Substitutions in a nanobody against a Streptomyces DUF6881 protein

The target is a DUF6881 domain-containing protein from Streptomyces: MERAKFVEYWKVDWLHDFQNEPTRFYSEIGHDGYEVRKIQHYRDGRRLKADEFHESAEIGLSEIPVGAIEDVASQPDFAACLINREEFEQAWQSASWSTGVSGSPSKET

The starting nanobody, numbered sequentially along its chain, is: EVQLVESGGGLVQPGGSLTLSCAASGSTSNLGSMAWYRQAPGKKRELVAGIKIRGKTAYMDSVKGRFTISRDNAKNSVYLQMNSLRAEDTAVYYCAARVFFGVYSRMYWGQGTLVTVSS

The two are predicted to dock like this:
Amino acid sequence: MERAKFVEYWKVDWLHDFQNEPTRFYSEIGHDGYEVRKIQHYRDGRRLKADEFHESAEIGLSEIPVGAIEDVASQPDFAACLINREEFEQAWQSASWSTGVSGSPSKET
Amino acid sequence: EVQLVESGGGLVQPGGSLTLSCAASGSTSNLGSMAWYRQAPGKKRELVAGIKIRGKTAYMDSVKGRFTISRDNAKNSVYLQMNSLRAEDTAVYYCAARVFFGVYSRMYWGQGTLVTVSS
Repeated sequence: MERAKFVEYWKVDWLHDFQNEPTRFYSEIGHDGYEVRKIQHYRDGRRLKADEFHESAEIGLSEIPVGAIEDVASQPDFAACLINREEFEQAWQSASWSTGVSGSPSKET
Repeated sequence: EVQLVESGGGLVQPGGSLTLSCAASGSTSNLGSMAWYRQAPGKKRELVAGIKIRGKTAYMDSVKGRFTISRDNAKNSVYLQMNSLRAEDTAVYYCAARVFFGVYSRMYWGQGTLVTVSS
């Protein structure tokens, strides 16, 4: 059986006082350990999303394997848990593409 | 913690060329994309060009065909070759780098290097 391969969905909260950095992340992690979709929530209420065709300087997919969720969850300023696809998709539907062209691949549709 | 040091700025005539360089040092094992931004007096900082660790690039429209971004991952360095320079390219140019901590990241910024395009 060739399933979507052990896809994981992460929710990560980052506790900090920076004004312009995200406070929550949702990630879809493919079978090779790389992100295939990402959502970032900001302190000002913005919710940005990215995939391999829609990235910017503000939000981009991890360029390294993301590792184990336990490594993130063990850090004192972070809370992390697995979520199901339904919760990820709800967050995805409520997020917006970045409107800037910054850092995006120079690819057409 | 990551430190970025830019170099290569200066005064150049219209139509001239410059190469900007930026080296990242410190905790660079999870270094991702690097980029050049610029800010002219009275204007907002804007992305000029970006490059991912695996080499994919993006450029603002007004510099396409004139500027080329490249990187050397062994040196954690990024370069901006600027050709056919125009007066509107005058700005302080900032190196930026994104460092990943799992699924999240933080941007680090250099101090900037001034490029002046003038007769």

Every structure and binding outcome here comes from computation rather than experiment.

If p.Lys52Ser is applied to the binder, predicted binding goes down. Lys52, in CDR2, forms a salt bridge with the target's Glu55 and lies against its Glu63. With serine, the binder cannot be placed on the target with confidence. A long, positive side chain probably suits this acidic patch in a way that a short, neutral one cannot. The starting sequence remains the best design so far.

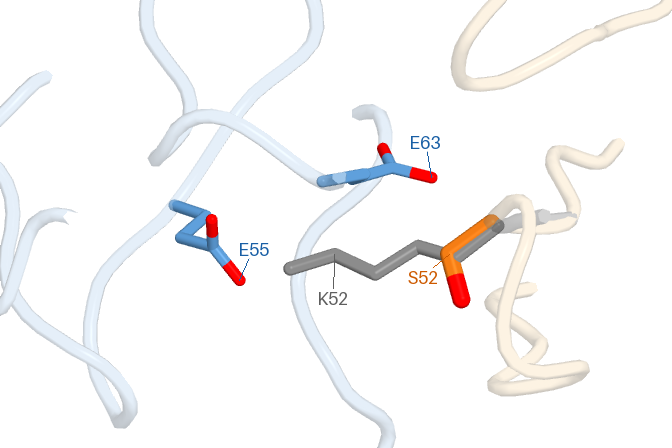
The p.Lys52Ser variant is laid onto the earlier pose, with the old side chain gray, the new one orange and target Glu55 and Glu63 blue. The close-ups each come from a single predicted structure, whose polar contacts are dashed; the text goes by what most predictions agree on, which may be fewer bonds.

For p.Thr57Arg, the computed call is no difference. Thr57, also in CDR2, has no stable contact with the target. The pose shifts and arginine only grazes the target's Lys107 and Glu108, apparently too lightly to matter. Threonine stays.

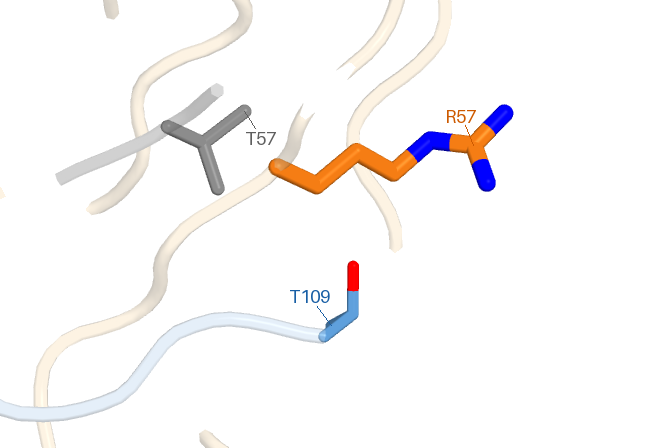
The p.Thr57Arg substitution is shown with target Thr109.

If p.Arg106Tyr is tested, it is expected to come out level with the best design so far. At this CDR3 position, both arginine and tyrosine merely brush the target's Glu21, so the positive charge seems to contribute little. Arginine is retained.

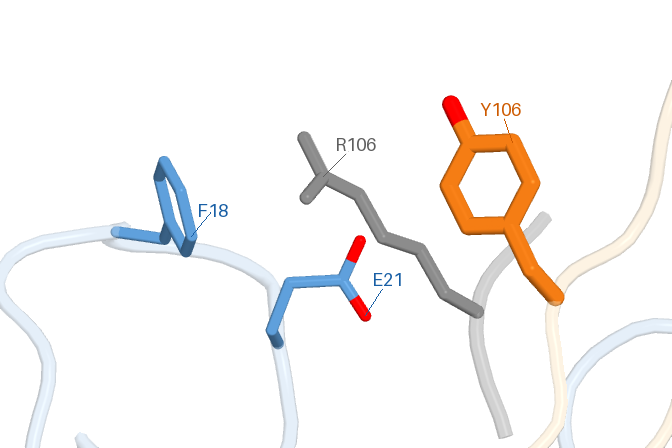
The p.Arg106Tyr substitution is shown with target Phe18 and Glu21.

The p.Asn30Arg substitution yields a binder predicted to grip the target about as firmly as the best design so far. Asn30, in CDR1, rests against the target's Ile64, and arginine does the same. That nonpolar neighbour offers the new charge no partner, and the change is dropped.

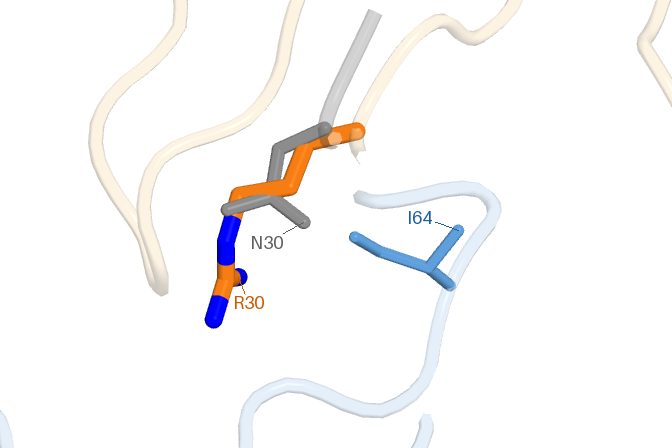
The p.Asn30Arg substitution is shown with target Ile64.

The p.Ile53Lys substitution leaves modelled affinity about where it is. Ile53, in CDR2, touches the target's Glu63 and hydrogen bonds to it through the backbone. Lysine loses the packing but keeps the bond, which needs no particular side chain. It forms no salt bridge despite the nearby acid, and isoleucine stays.

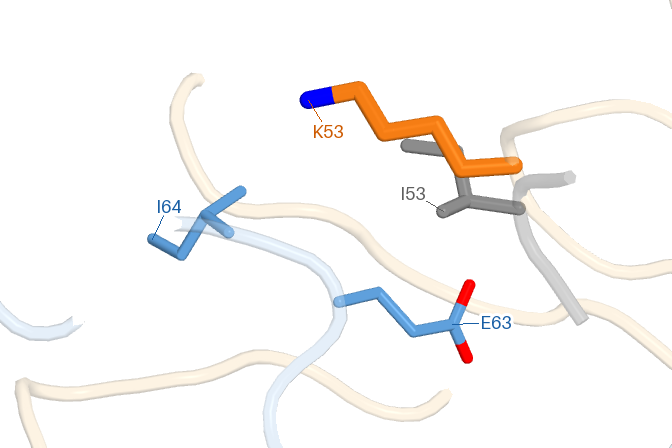
The p.Ile53Lys substitution is shown with target Glu63 and Ile64.

In silico, p.Arg106Asn should not appreciably alter affinity. The pose shifts, and the shorter asparagine gives up arginine's faint contact with the target's Glu21. This again suggests that binder position 106 is peripheral, and the substitution is not kept.

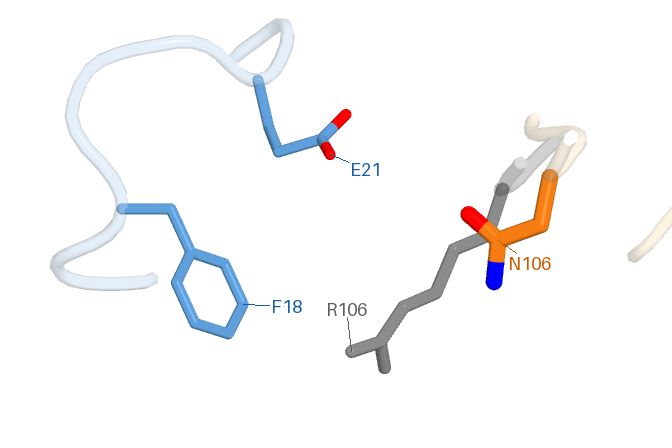
The p.Arg106Asn substitution is shown with target Phe18 and Glu21.

If p.Asn30Trp is applied, predicted binding stays flat. The pose moves, but tryptophan finds only the partner that asparagine already has, the target's Ile64. Extra bulk appears to buy nothing at this CDR1 site, so the starting sequence is still the best design so far.

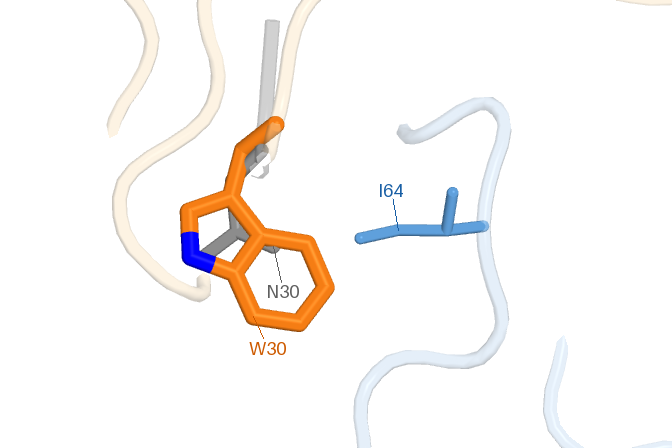
The p.Asn30Trp substitution is shown with target Ile64.

For p.Phe100Trp, the computed call is better. Phe100, in CDR3, lies along a target loop at Leu61, Ser62 and Glu63. Tryptophan extends that contact to the target's Gly60 and Ile64 and adds a hydrogen bond to its Glu63. The indole is broader than a phenyl ring and carries an NH donor, which plausibly explains the gain. As the pose adjusts, binder Gly102 gains a backbone hydrogen bond to target Ser62, while binder Val103 loses touch with target Val12. Trp100 is carried forward.

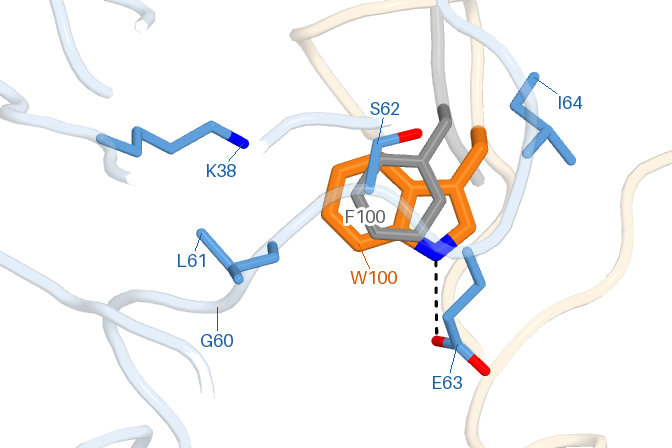
The p.Phe100Trp substitution is shown with target Lys38, Gly60, Leu61, Ser62, Glu63 and Ile64.

If p.Trp100Asp is tested, it is expected to fall behind the best design so far. Of tryptophan's broad packing along the target loop, aspartate keeps only Ser62, though it hydrogen bonds to the backbone of Glu63. In the shifted pose, binder Gly102 loses its bond to target Ser62, and binder Val103 leaves target Glu35. Lost surface and a negative charge near the target's Glu63 are likely causes. Tryptophan stays.

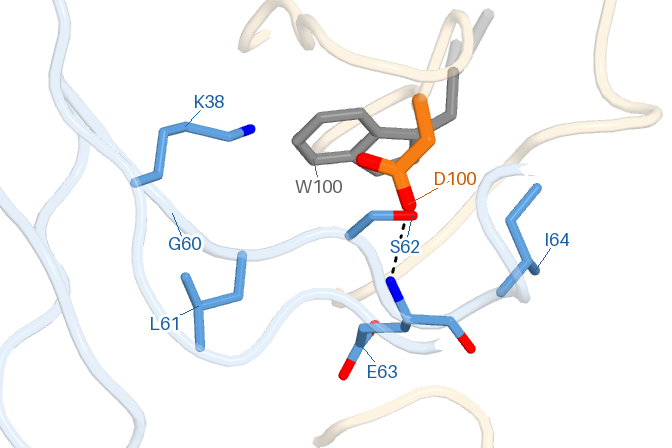
The p.Trp100Asp substitution is shown with target Lys38 and the loop from Gly60 to Ile64.

The p.Gly102Leu substitution yields a binder predicted to hold on about as firmly as the best design so far. In CDR3, leucine trades glycine's backbone bond to target Ser62 for packing against target Gln75 and Phe78. The pose shifts: binder Met107 meets target Ala57, binder Val103 exchanges target Glu35 and Val66 for Val12, and binder Trp100 leaves target Ile64. The gains and losses seem to cancel, and glycine is kept in this round.

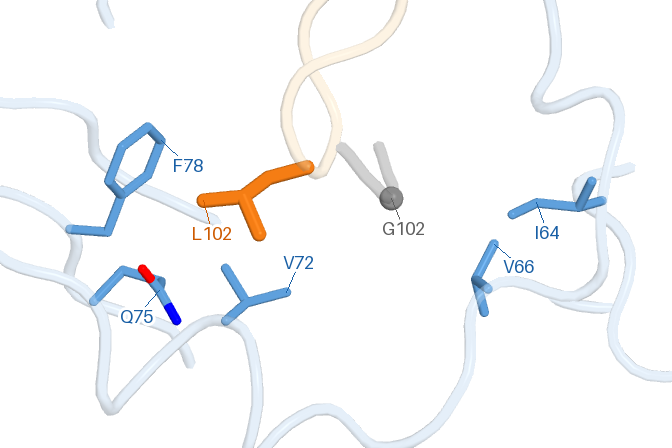
The p.Gly102Leu substitution is shown with target Ile64, Val66, Val72, Gln75 and Phe78.

The p.Tyr104Met substitution spares modelled affinity. In the best design so far, Tyr104 of CDR3 sits against the target's aromatic Trp14, Phe25 and Phe78. Methionine keeps both phenylalanine contacts in a shifted pose, suggesting that a flexible hydrophobic chain can stand in for the ring. With no clear gain, tyrosine stays.

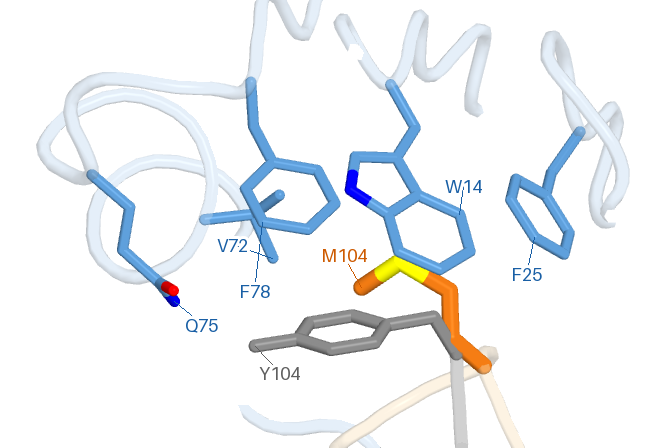
The p.Tyr104Met substitution is shown with target Trp14, Phe25, Val72, Gln75 and Phe78.

In silico, p.Phe101His should leave affinity much the same. The pose moves, but neither ring makes a lasting contact with the target, so a CDR3 residue can sit between two contacting neighbours without joining in. Phenylalanine is retained.

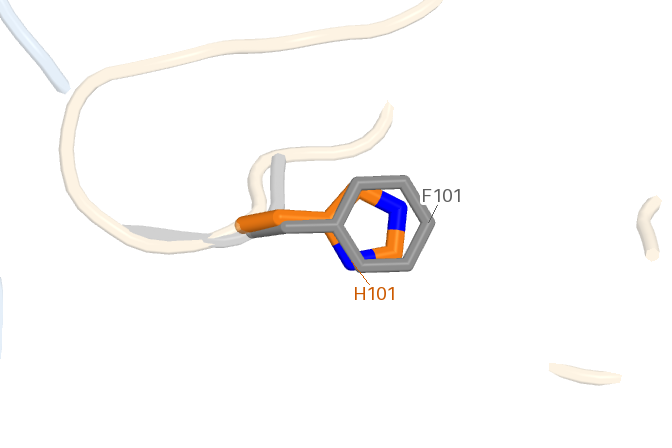
The p.Phe101His substitution is shown, with no target residue close enough to draw.

If p.Trp100Gln is applied, predicted binding stays roughly flat. Glutamine touches only the target's Ser62 and Ile64 and lacks tryptophan's hydrogen bond to Glu63. The shifted pose also costs binder Gly102 its bond to target Ser62, and binder Val103 swaps target Glu35 and Val66 for Val12. However, new salt bridges join binder Lys52 to target Glu63 and binder Lys56 to target Glu52. These may make up for the local losses, which is why a substitution has to be read across the whole interface. Tryptophan is kept.

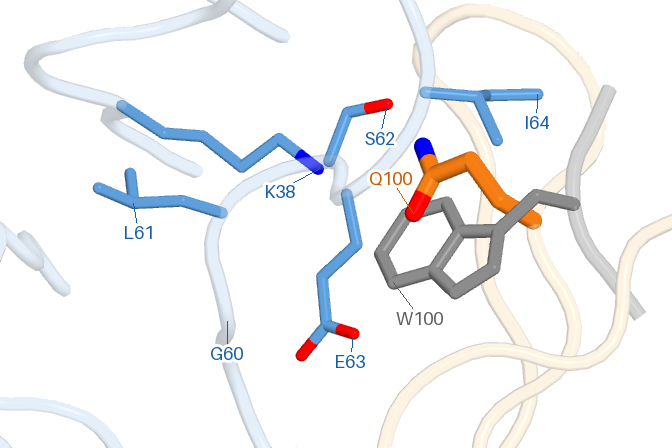
The p.Trp100Gln substitution is shown with target Lys38 and the loop from Gly60 to Ile64.

For p.Phe101Tyr, the computed call is no difference. Although the pose shifts, the added hydroxyl finds no steady partner on the target, and this CDR3 position remains unengaged. The change is dropped.

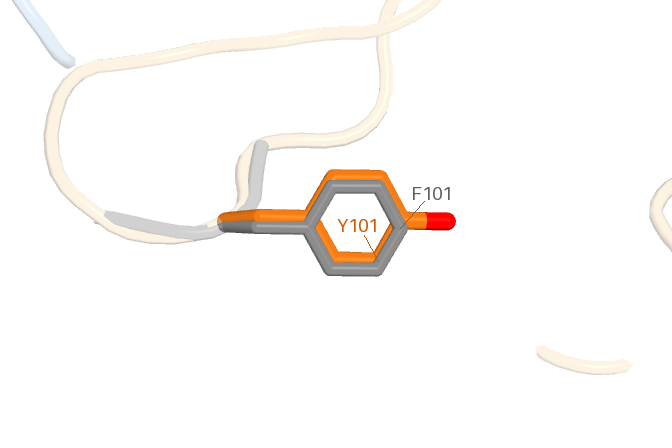
The p.Phe101Tyr substitution is shown, with no target residue near enough to appear.

If p.Trp100Lys is tested, it is expected to come out far behind the best design so far. Like glutamine, lysine keeps only the target's Ser62 and Ile64 from tryptophan's contacts, and binder Gly102 and Val103 suffer the same losses. This time no new salt bridges appear. The shifted pose instead brings binder Val103 against target Val72, and binder Met107 and Trp109 against target Ala57, which seems poor compensation. Since aspartate also lowers predicted binding, charge of either sign may be unwelcome here, though the contacts alone do not explain the size of the drop. Tryptophan stays.

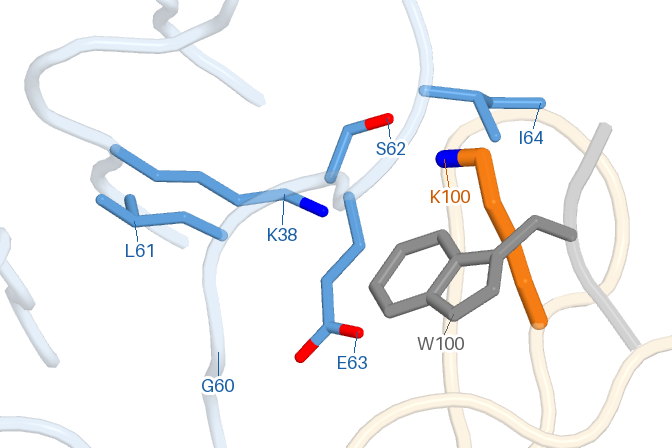
The p.Trp100Lys substitution is shown with target Lys38 and the loop from Gly60 to Ile64.

The p.Gly102Ser substitution yields a binder predicted to grip the target more firmly than the best design so far. The pose adjusts, and serine keeps glycine's backbone hydrogen bond to target Ser62 while also packing against target Val66 and hydrogen bonding to its backbone. Where leucine exchanges one set of contacts for another, this small polar side chain seems able to add to what is already there. Ser102 is carried forward.

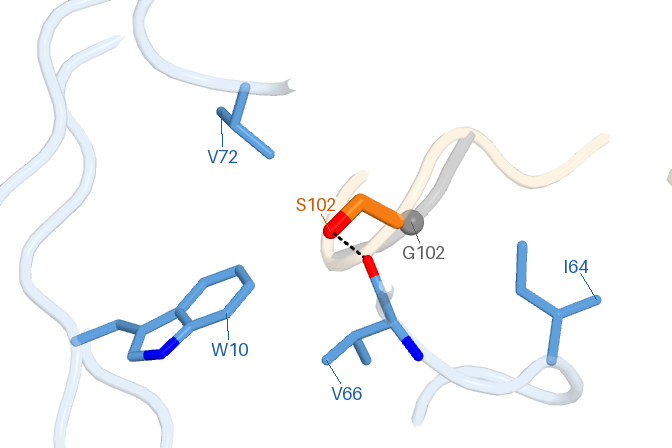
The p.Gly102Ser substitution is shown with target Trp10, Ile64, Val66 and Val72.

The best design overall is p.Phe100Trp + p.Gly102Ser. It is predicted to bind far better than the starting nanobody, and its interface is modelled with moderate confidence.

Its sequence is: EVQLVESGGGLVQPGGSLTLSCAASGSTSNLGSMAWYRQAPGKKRELVAGIKIRGKTAYMDSVKGRFTISRDNAKNSVYLQMNSLRAEDTAVYYCAARVWFSVYSRMYWGQGTLVTVSS

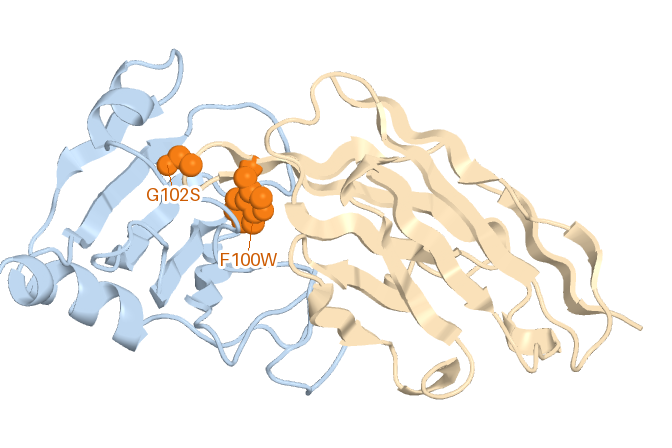
The final complex is shown with the target pale blue, the binder pale orange and the side chains of p.Phe100Trp + p.Gly102Ser as orange spheres.

The predictions favor a binder whose CDR3 lies closely along the target loop from Leu61 to Val66. At binder position 100 they favor tryptophan, a broad, neutral side chain that can donate a hydrogen bond, although glutamine does about as well in a rearranged pose. At 102 they favor a small polar residue, serine, that reaches the target backbone. Beside it, binder Val103 rests against target Trp10, Glu35 and Val66 and bonds through its backbone to Lys38, though no round varies it. Binder position 104 appears to need hydrophobic surface for target Phe25 and Phe78, which either tyrosine or methionine supplies.

In CDR2, the predictions favor keeping the long, positive Lys52 opposite target Glu55 and Glu63. The modelled interface also includes backbone bonds from binder Ser33 and Ile53 to target Glu63, and hydrogen bonds from binder Arg98 to target Ala57 and Thr109. The substitutions tried at binder positions 30, 53, 57, 101 and 106 make little predicted difference. The changes to avoid are trading Lys52 for a short neutral residue such as serine, and placing a charged residue such as aspartate or, above all, lysine at position 100.